# Minibinder variants against a bacterial Rrf2-like regulator

A lone lysine stands out in a largely hydrophobic, mostly helical site on the target, a putative bacterial HTH-type transcriptional regulator of the Rrf2-like family. A 63-residue minibinder lays its first helix along this site.

Target sequence: MESHTPFSSGSIYIVIFVTLSTQSLLMISKKTKYALNALVHLAKKFEQGPVLISYISEQENIPQKFLEAILLDLKNAGILASKKGKGGGYYLIKPPEEVNVADVMRLLDGPIALLPCVTYKYYERCEECKDEETCGIRDVFMAVRNETVQILKQNTLASIIGKESVQK

Starting binder sequence: DDINRIRYQLQRVFFRGAMELMKKAKKNAGDKEALEKIEKIAEEIDKIFDRIYEILDKEEANQ

In silico complex, binder last:
Amino acid sequence: MESHTPFSSGSIYIVIFVTLSTQSLLMISKKTKYALNALVHLAKKFEQGPVLISYISEQENIPQKFLEAILLDLKNAGILASKKGKGGGYYLIKPPEEVNVADVMRLLDGPIALLPCVTYKYYERCEECKDEETCGIRDVFMAVRNETVQILKQNTLASIIGKESVQK
Amino acid sequence: DDINRIRYQLQRVFFRGAMELMKKAKKNAGDKEALEKIEKIAEEIDKIFDRIYEILDKEEANQ
Repeated sequence: MESHTPFSSGSIYIVIFVTLSTQSLLMISKKTKYALNALVHLAKKFEQGPVLISYISEQENIPQKFLEAILLDLKNAGILASKKGKGGGYYLIKPPEEVNVADVMRLLDGPIALLPCVTYKYYERCEECKDEETCGIRDVFMAVRNETVQILKQNTLASIIGKESVQK
Repeated sequence: DDINRIRYQLQRVFFRGAMELMKKAKKNAGDKEALEKIEKIAEEIDKIFDRIYEILDKEEANQ
């Protein structure tokens, strides 16, 4: 109520608190969710031949037109390849342990945008700031970002299918 | 599903970051009483995350 200036020091804490509290709900897009489900399906069949788009769509309950776009993006990025003709389809060409959630999100949604643009601009100012309060906010940002990236990188296609990828 | 488990992990990380920000704000203001209350609330919500993961593990075991 008291301030009409966009970013008094009190209001910046509130903006960042609200942003952090709500952003995790939207972290993984629908496109990335569908892509990961398809990739896990293909990872379970790694080196067992191509899989038809219609089969993946049916088994993973992904709209086929949406899946077609996703698989093409993944092929263009070098994660999948396709084979045309009878017995064709898509298949994973990178080992399942080399494909992690962070890479997939970066590919499909662009840079991992943990925070809104306004908080990114605040982060850039912190690189040059000497204010203890501002440096304290930057430290929280860095901690959240680092832990988020670590979690996303630790979740590979192999780790997601877990014990199922271990023969015994 | 596995994506929901990752989302819960991220929600915990973001919640801890948000609470750490509030702790820093109250510490900088010298409001020790508010800081103590926020620390207690953070602990209680962190316990709720533990219970959520316990429930999810039980549901997977009952599959």

All structures, gains, losses and ties described here are computed, not measured. Each variant mutates the binder's parent sequence, meaning the best design up to that point. Mutations come in pairs, so each outcome belongs to the pair.

## Variant 1

Valine 13 to leucine is paired with glutamate 20 to lysine. The valine rests against target Val144 and Glu147, the glutamate against target Val140. When binding is modelled, the pair hurts it. No reliable pose emerges; crowding at position 13 or the charge reversal could be responsible.

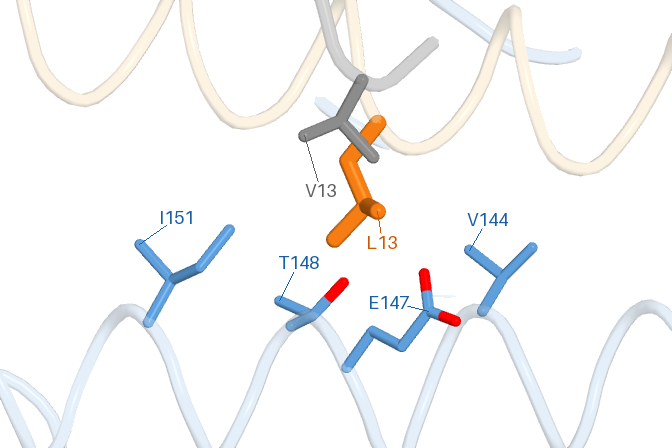
Valine 13 to leucine, with the old side chain gray, the new one orange, and target Val144, Glu147, Thr148 and Ile151 blue. In every panel, a dashed line is a polar contact in that particular model; the discussion ignores those that don't recur across predictions.

## Variant 2

Valine 13 to tryptophan enlarges the side chain facing target Val144 and Glu147, while methionine 22 to tyrosine replaces a contact with target Phe17. The predicted outcome for engagement of the target is a loss. The binder cannot be placed with confidence, perhaps because the rings need more room than these positions offer.

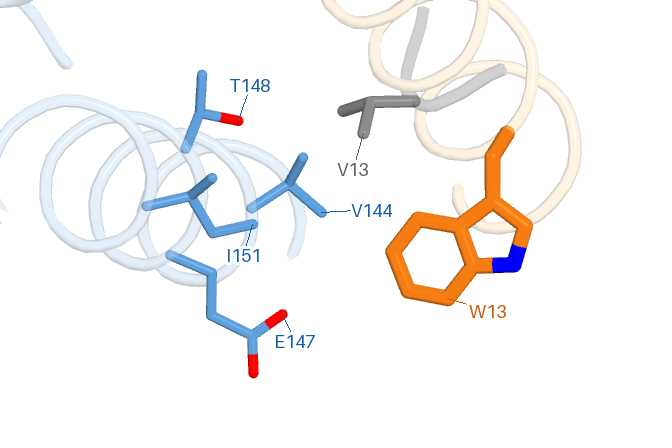
Valine 13 to tryptophan, beside target Val144, Glu147 and Ile151.

## Variant 3

Alanine 18 to tyrosine alters a contact with target Phe17, and leucine 21 to glutamine alters packing against target Ile16 and Ile137. The pair appears detrimental to predicted binding. The pose is uncertain, but added bulk at position 18 and a polar amide among hydrophobic residues are both plausible costs.

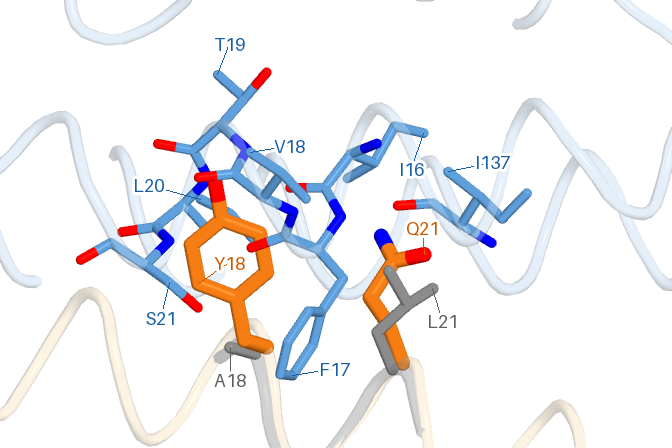
Alanine 18 to tyrosine and leucine 21 to glutamine, laid onto the parent pose near target Ile16, Phe17 and Ile137.

## Variant 4

Aspartate 2 to methionine accompanies phenylalanine 14 to tyrosine. The aspartate touches target Ile160, and the phenylalanine sits among target Leu20, Gln23, Ser24, Met27 and Val144. Computed scoring places the variant below the parent sequence. No dependable pose results. One possible cost is burying the tyrosine hydroxyl without a hydrogen-bond partner.

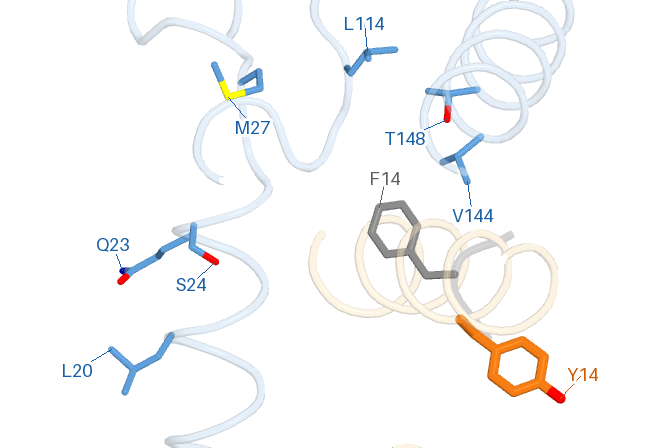
Phenylalanine 14 to tyrosine, among target Leu20, Gln23, Ser24, Met27 and Val144.

## Variant 5

Phenylalanine 14 to glutamine replaces the ring in that same pocket, and alanine 18 to leucine enlarges the residue against target Phe17. Evaluated computationally, the mutations hurt binding. The new contacts are unresolved, though a flexible amide is probably a poor substitute for a broad nonpolar ring.

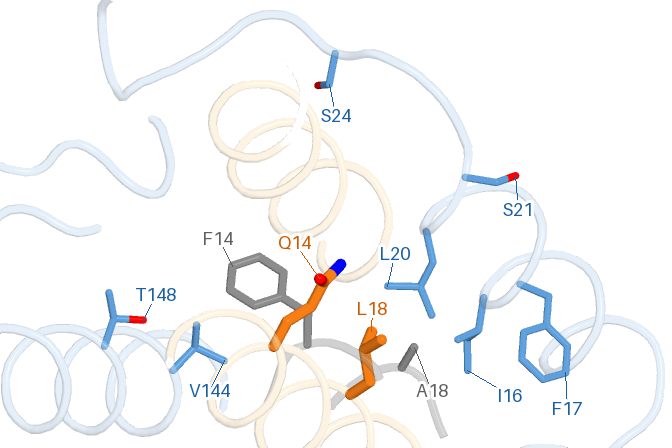
Phenylalanine 14 to glutamine and alanine 18 to leucine, near target Phe17, Leu20 and Val144.

## Variant 6

Phenylalanine 14 to glycine removes the side chain between target Leu20, Met27 and Val144, while alanine 25 to leucine changes a contact with target Tyr13. The result is a loss in modelled engagement. No convincing pose is found. Glycine would be expected to leave the pocket empty and loosen the helix.

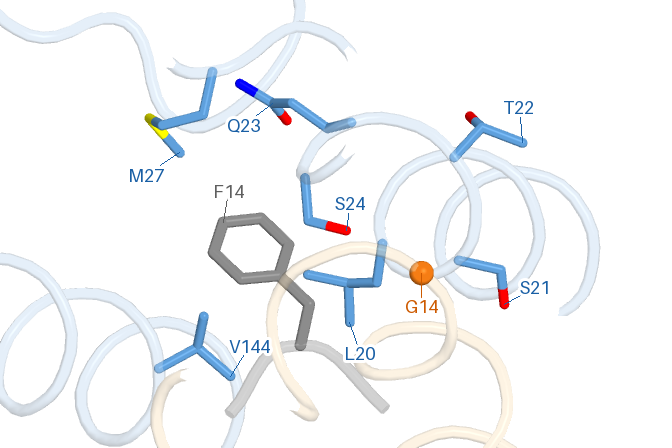
Phenylalanine 14 to glycine, laid onto the parent pose near target Leu20, Met27 and Val144.

## Variant 7

Aspartate 2 to phenylalanine is paired with leucine 10 to isoleucine. The aspartate touches target Ile160, and the leucine meets target Met27, Thr148 and Ile151. The pair appears beneficial to predicted binding, and this variant becomes the parent sequence.

In a shifted pose, binder Phe2 reaches target Leu36 and Val40 as well as Ile160. Binder Ile10 keeps target Met27 and Thr148 and trades Ile151 for Leu152. Binder Arg7 no longer sits near the like charge of target Lys33, while binder Met22 leaves target Phe17. Covering a hydrophobic patch with a ring instead of a carboxylate plausibly helps, although the isoleucine may also contribute.

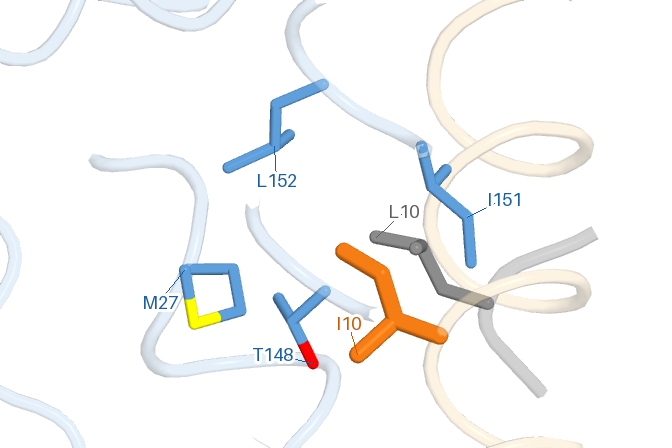
Leucine 10 to isoleucine, among target Met27, Thr148, Ile151 and Leu152.

## Variant 8

Arginine 7 to glutamate accompanies leucine 21 to isoleucine. In the new parent sequence, the arginine hydrogen-bonds to the backbone of target Ile28, and the leucine contacts target Ile137, Val140 and Phe141. Computed scoring places the variant above the parent sequence, and both mutations are carried forward.

The pose shifts again. Binder Glu7 forms a salt bridge with target Lys33, and binder Ile21 nestles among target Tyr13, Ile16, Ile137 and Val140. Binder Met22 regains target Phe17, and binder Asn28 hydrogen-bonds to target Tyr13. The gain may reflect complementary charge, improved packing or both.

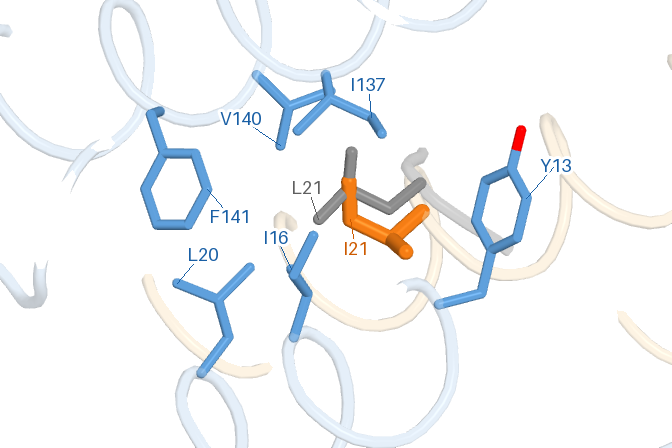
Leucine 21 to isoleucine, among target Tyr13, Ile16, Ile137, Val140 and Phe141.

## Variant 9

Arginine 51 to glutamate and tyrosine 53 to phenylalanine lie in the binder's second helix, where neither original residue touches the target consistently. When binding is modelled, the pair helps, and it joins the parent sequence. The new residues make no lasting target contact either, so the contacts do not explain the gain.

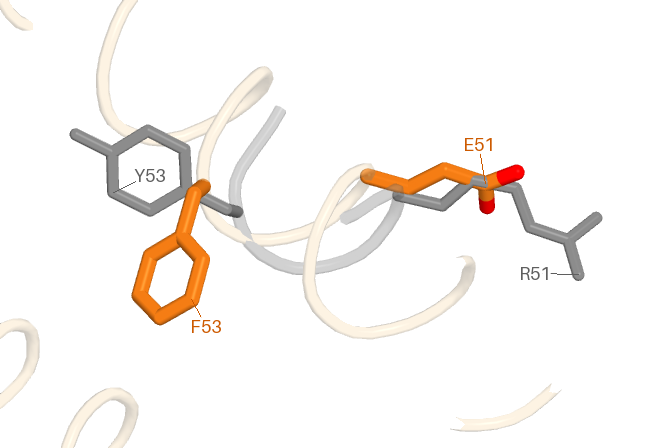
Arginine 51 to glutamate and tyrosine 53 to phenylalanine, with no target residue close enough to draw.

## Variant 10

Glutamate 7 to isoleucine replaces the partner of target Lys33, and isoleucine 10 to arginine replaces the residue against target Met27, Thr148 and Leu152. The predicted outcome for engagement is a large loss. The binder has no well-defined placement. Forcing a charge into a mostly nonpolar patch while removing the salt bridge is a likely cause.

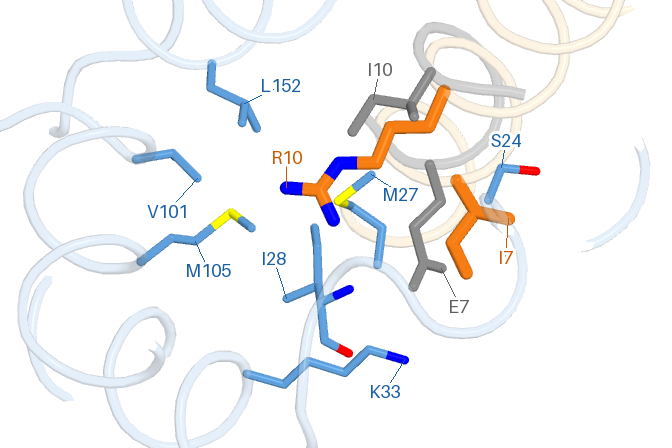
Glutamate 7 to isoleucine and isoleucine 10 to arginine, laid onto the parent pose near target Met27, Lys33 and Leu152.

## Variant 11

Valine 13 to glutamate comes with alanine 18 to glutamine. The valine contacts target Val144 and Glu147, the alanine target Phe17 and Leu20. The pair appears strongly detrimental to predicted binding.

In an altered pose, binder Glu13 lies against target Glu147 and Ile151, and binder Gln18 hydrogen-bonds to target Thr19. Binder Phe14 loses target Leu20 and Ser24. Repulsion between the glutamates and disturbed packing probably outweigh the new hydrogen bond.

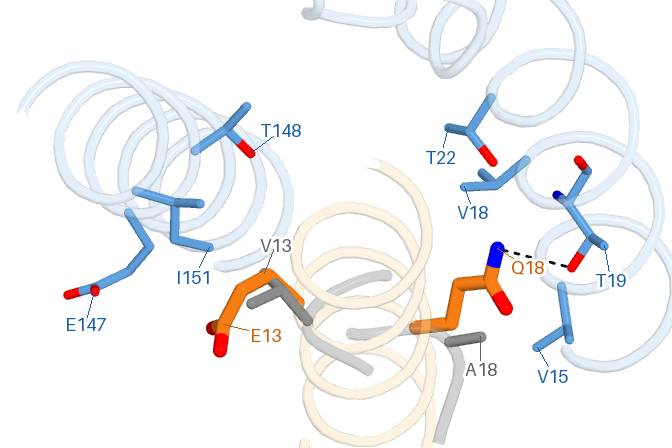
Valine 13 to glutamate and alanine 18 to glutamine, near target Thr19, Glu147 and Ile151.

## Variant 12

Glutamate 7 to phenylalanine is paired with phenylalanine 14 to tyrosine. The glutamate bridges to target Lys33, and the original ring occupies its pocket, which now includes target Leu114. Computed scoring puts the variant below the parent sequence. Binder Phe7 leans on target Ser24 and Leu25, while binder Tyr14 loses target Met27 and Leu114. The new packing apparently cannot offset the missing salt bridge and poorer pocket fit.

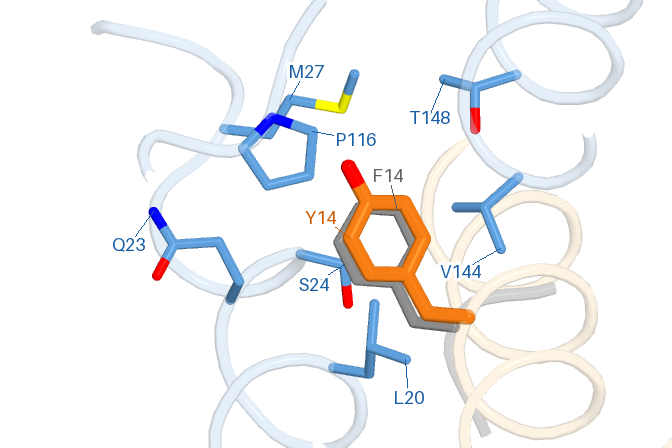
Phenylalanine 14 to tyrosine, near target Leu20, Gln23, Ser24, Met27 and Val144.

## Variant 13

Glutamate 7 to arginine reverses the charge facing target Lys33, and phenylalanine 14 to asparagine shortens the residue amid target Leu20, Met27 and Val144. Evaluated computationally, the mutations hurt binding severely. No trustworthy pose remains, plausibly because lost charge pairing compounds an underfilled pocket.

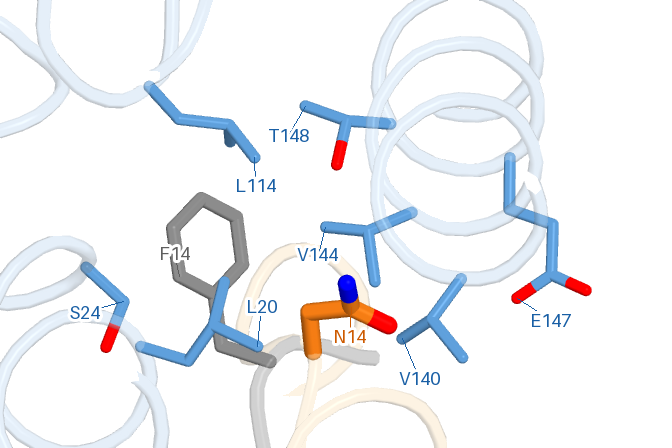
Phenylalanine 14 to asparagine, laid onto the parent pose near target Leu20, Leu114 and Val144.

## Variant 14

Glutamate 7 to glutamine neutralizes the partner of target Lys33, and alanine 25 to tryptophan enlarges the residue against target Tyr13. Predicted engagement is essentially unchanged, and the parent sequence stays. Binder Gln7 touches target Ile28, and binder Trp25 spreads over target Gly10, Tyr13 and Ile14. Either the added packing offsets the lost salt bridge, or neither change matters much.

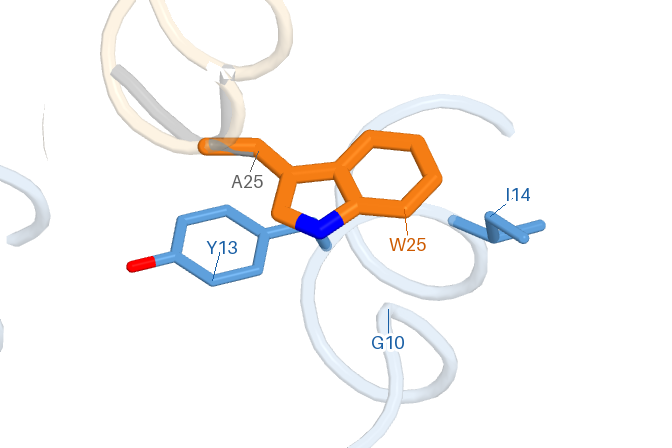
Alanine 25 to tryptophan, beside target Gly10, Tyr13 and Ile14.

## Variant 15

Valine 13 to proline accompanies glycine 17 to lysine. The valine meets target Val144 and Glu147, while the glycine only grazes target Leu20, Val140 and Val144. The pair appears highly detrimental to modelled binding.

Binder Pro13 contacts target Glu147 and Ile151, and binder Lys17 target Val140 and Val144. The pose moves, separating binder Ile10 from target Met27 and binder Phe14 from target Leu20 and Gln23. Proline may distort the helix, and lysine may wedge the surfaces apart.

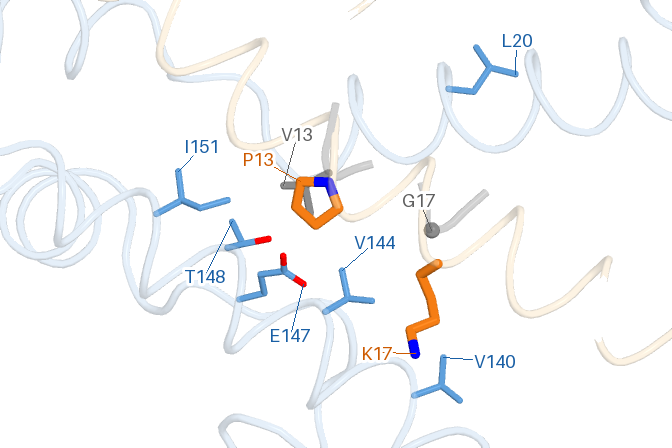
Valine 13 to proline and glycine 17 to lysine, near target Val140, Val144, Glu147 and Ile151.

## Variant 16

Glutamine 9 to tyrosine changes a contact with target Ile151, and alanine 18 to threonine changes the residue against target Phe17 and Leu20. Computed scoring places the variant far below the parent sequence. Its pose is unresolved. Crowding at position 18 would fit the other substitutions there, but the tyrosine could share the blame.

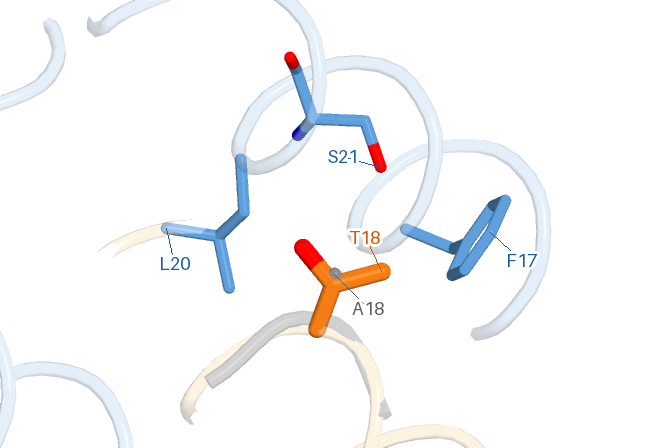
Alanine 18 to threonine, laid onto the parent pose near target Phe17, Leu20 and Ser21.

## Variant 17

Phenylalanine 14 to isoleucine replaces the ring in the pocket around target Met27, and alanine 25 to leucine alters the contact with target Tyr13. When binding is modelled, the pair hurts it. Binder Ile14 only brushes target residues such as Leu20 and Val144, and binder Leu25 meets target Ile14. Binder Asn28 loses its hydrogen bond to target Tyr13. Hydrophobicity alone seems insufficient at position 14.

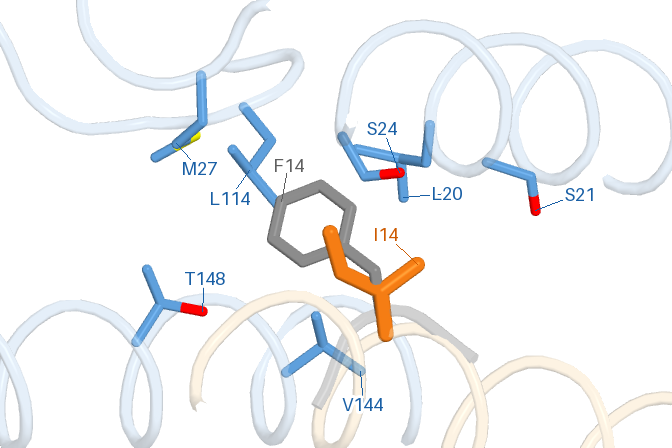
Phenylalanine 14 to isoleucine, near target Leu20, Met27, Leu114 and Val144.

## Variant 18

Glutamate 7 to arginine changes the partner of target Lys33, and alanine 25 to glycine removes the methyl group against target Tyr13. The outcome for modelled engagement is a large loss. Binder Arg7 hydrogen-bonds to the backbone of target Ile28, and binder Gly25 hardly reaches target Tyr13. New contacts elsewhere with target Phe17 and Leu25 apparently cannot make up for the reversed charge and a more flexible helix.

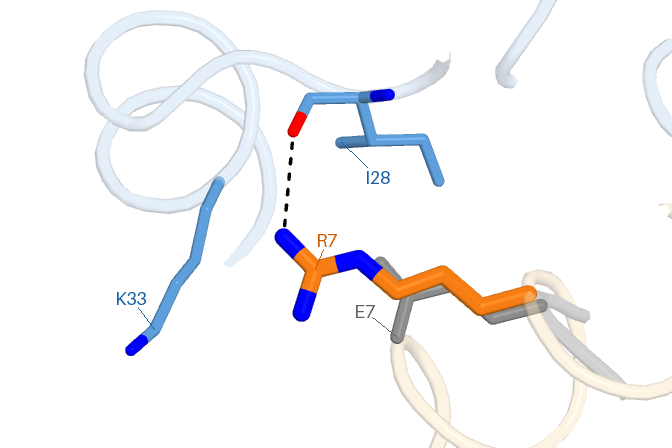
Glutamate 7 to arginine, beside target Ile28 and Lys33.

## Variant 19

Isoleucine 21 to phenylalanine is paired with alanine 25 to isoleucine. Both original residues touch target Tyr13, and the isoleucine also meets target Ile16, Ile137 and Val140. The pair appears strongly detrimental to predicted binding.

Binder Phe21 contacts target Gly136 and Val140, while binder Ile25 finds no stable partner. The pose shifts, and binder Ile10 and Phe14 lose part of their packing, suggesting that these shapes push the helix out of position.

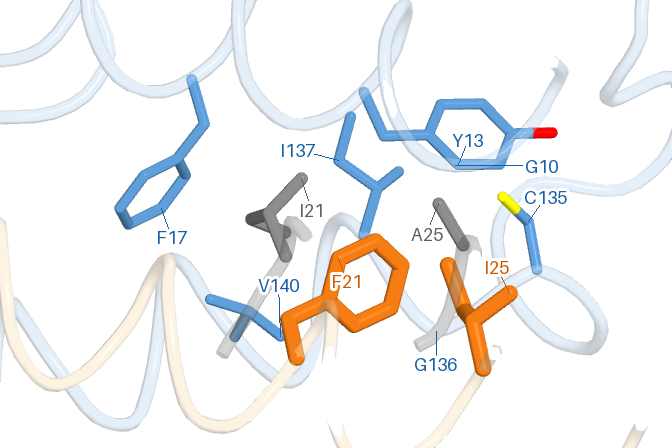
Isoleucine 21 to phenylalanine and alanine 25 to isoleucine, near target Tyr13, Gly136, Ile137 and Val140.

## Final design and target preferences

Variant 9 is the best overall and ranks far above the start in predicted binding, with a confidently modelled interface. It carries the mutations of variants 7, 8 and 9, giving binder Phe2, Glu7, Ile10, Ile21, Glu51 and Phe53.

Final binder sequence: DFINRIEYQIQRVFFRGAMEIMKKAKKNAGDKEALEKIEKIAEEIDKIFDEIFEILDKEEANQ

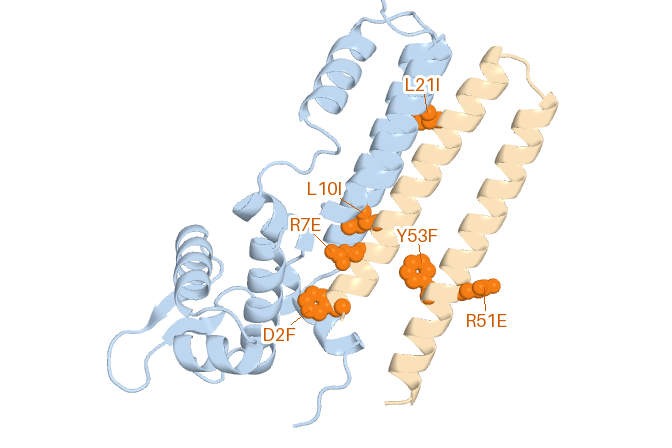
The final complex, with the target pale blue, the binder pale orange and side chains that differ from the start as orange spheres.

Although no mutation is tested alone, the predictions favor a first helix with a hydrophobic face. It presents phenylalanine 2 to target Leu36, Val40 and Ile160, isoleucine 10 to target Met27 and Leu152, phenylalanine 14 to the pocket lined by target Leu20, Met27 and Val144, and isoleucine 21 to target Ile16 and Ile137. Between these anchors, they favor compact residues: valine 13, glycine 17 and alanine 18. Glutamate 7 suits target Lys33 and alanine 25 suits target Tyr13, though glutamine and tryptophan, respectively, are tolerated together.

The predictions disfavor positive charge at binder positions 7 and 10, every tested replacement of phenylalanine 14, and bulk, negative charge or proline at 13. They also weigh against larger side chains at 17 and 18, and against glutamine or phenylalanine at 21.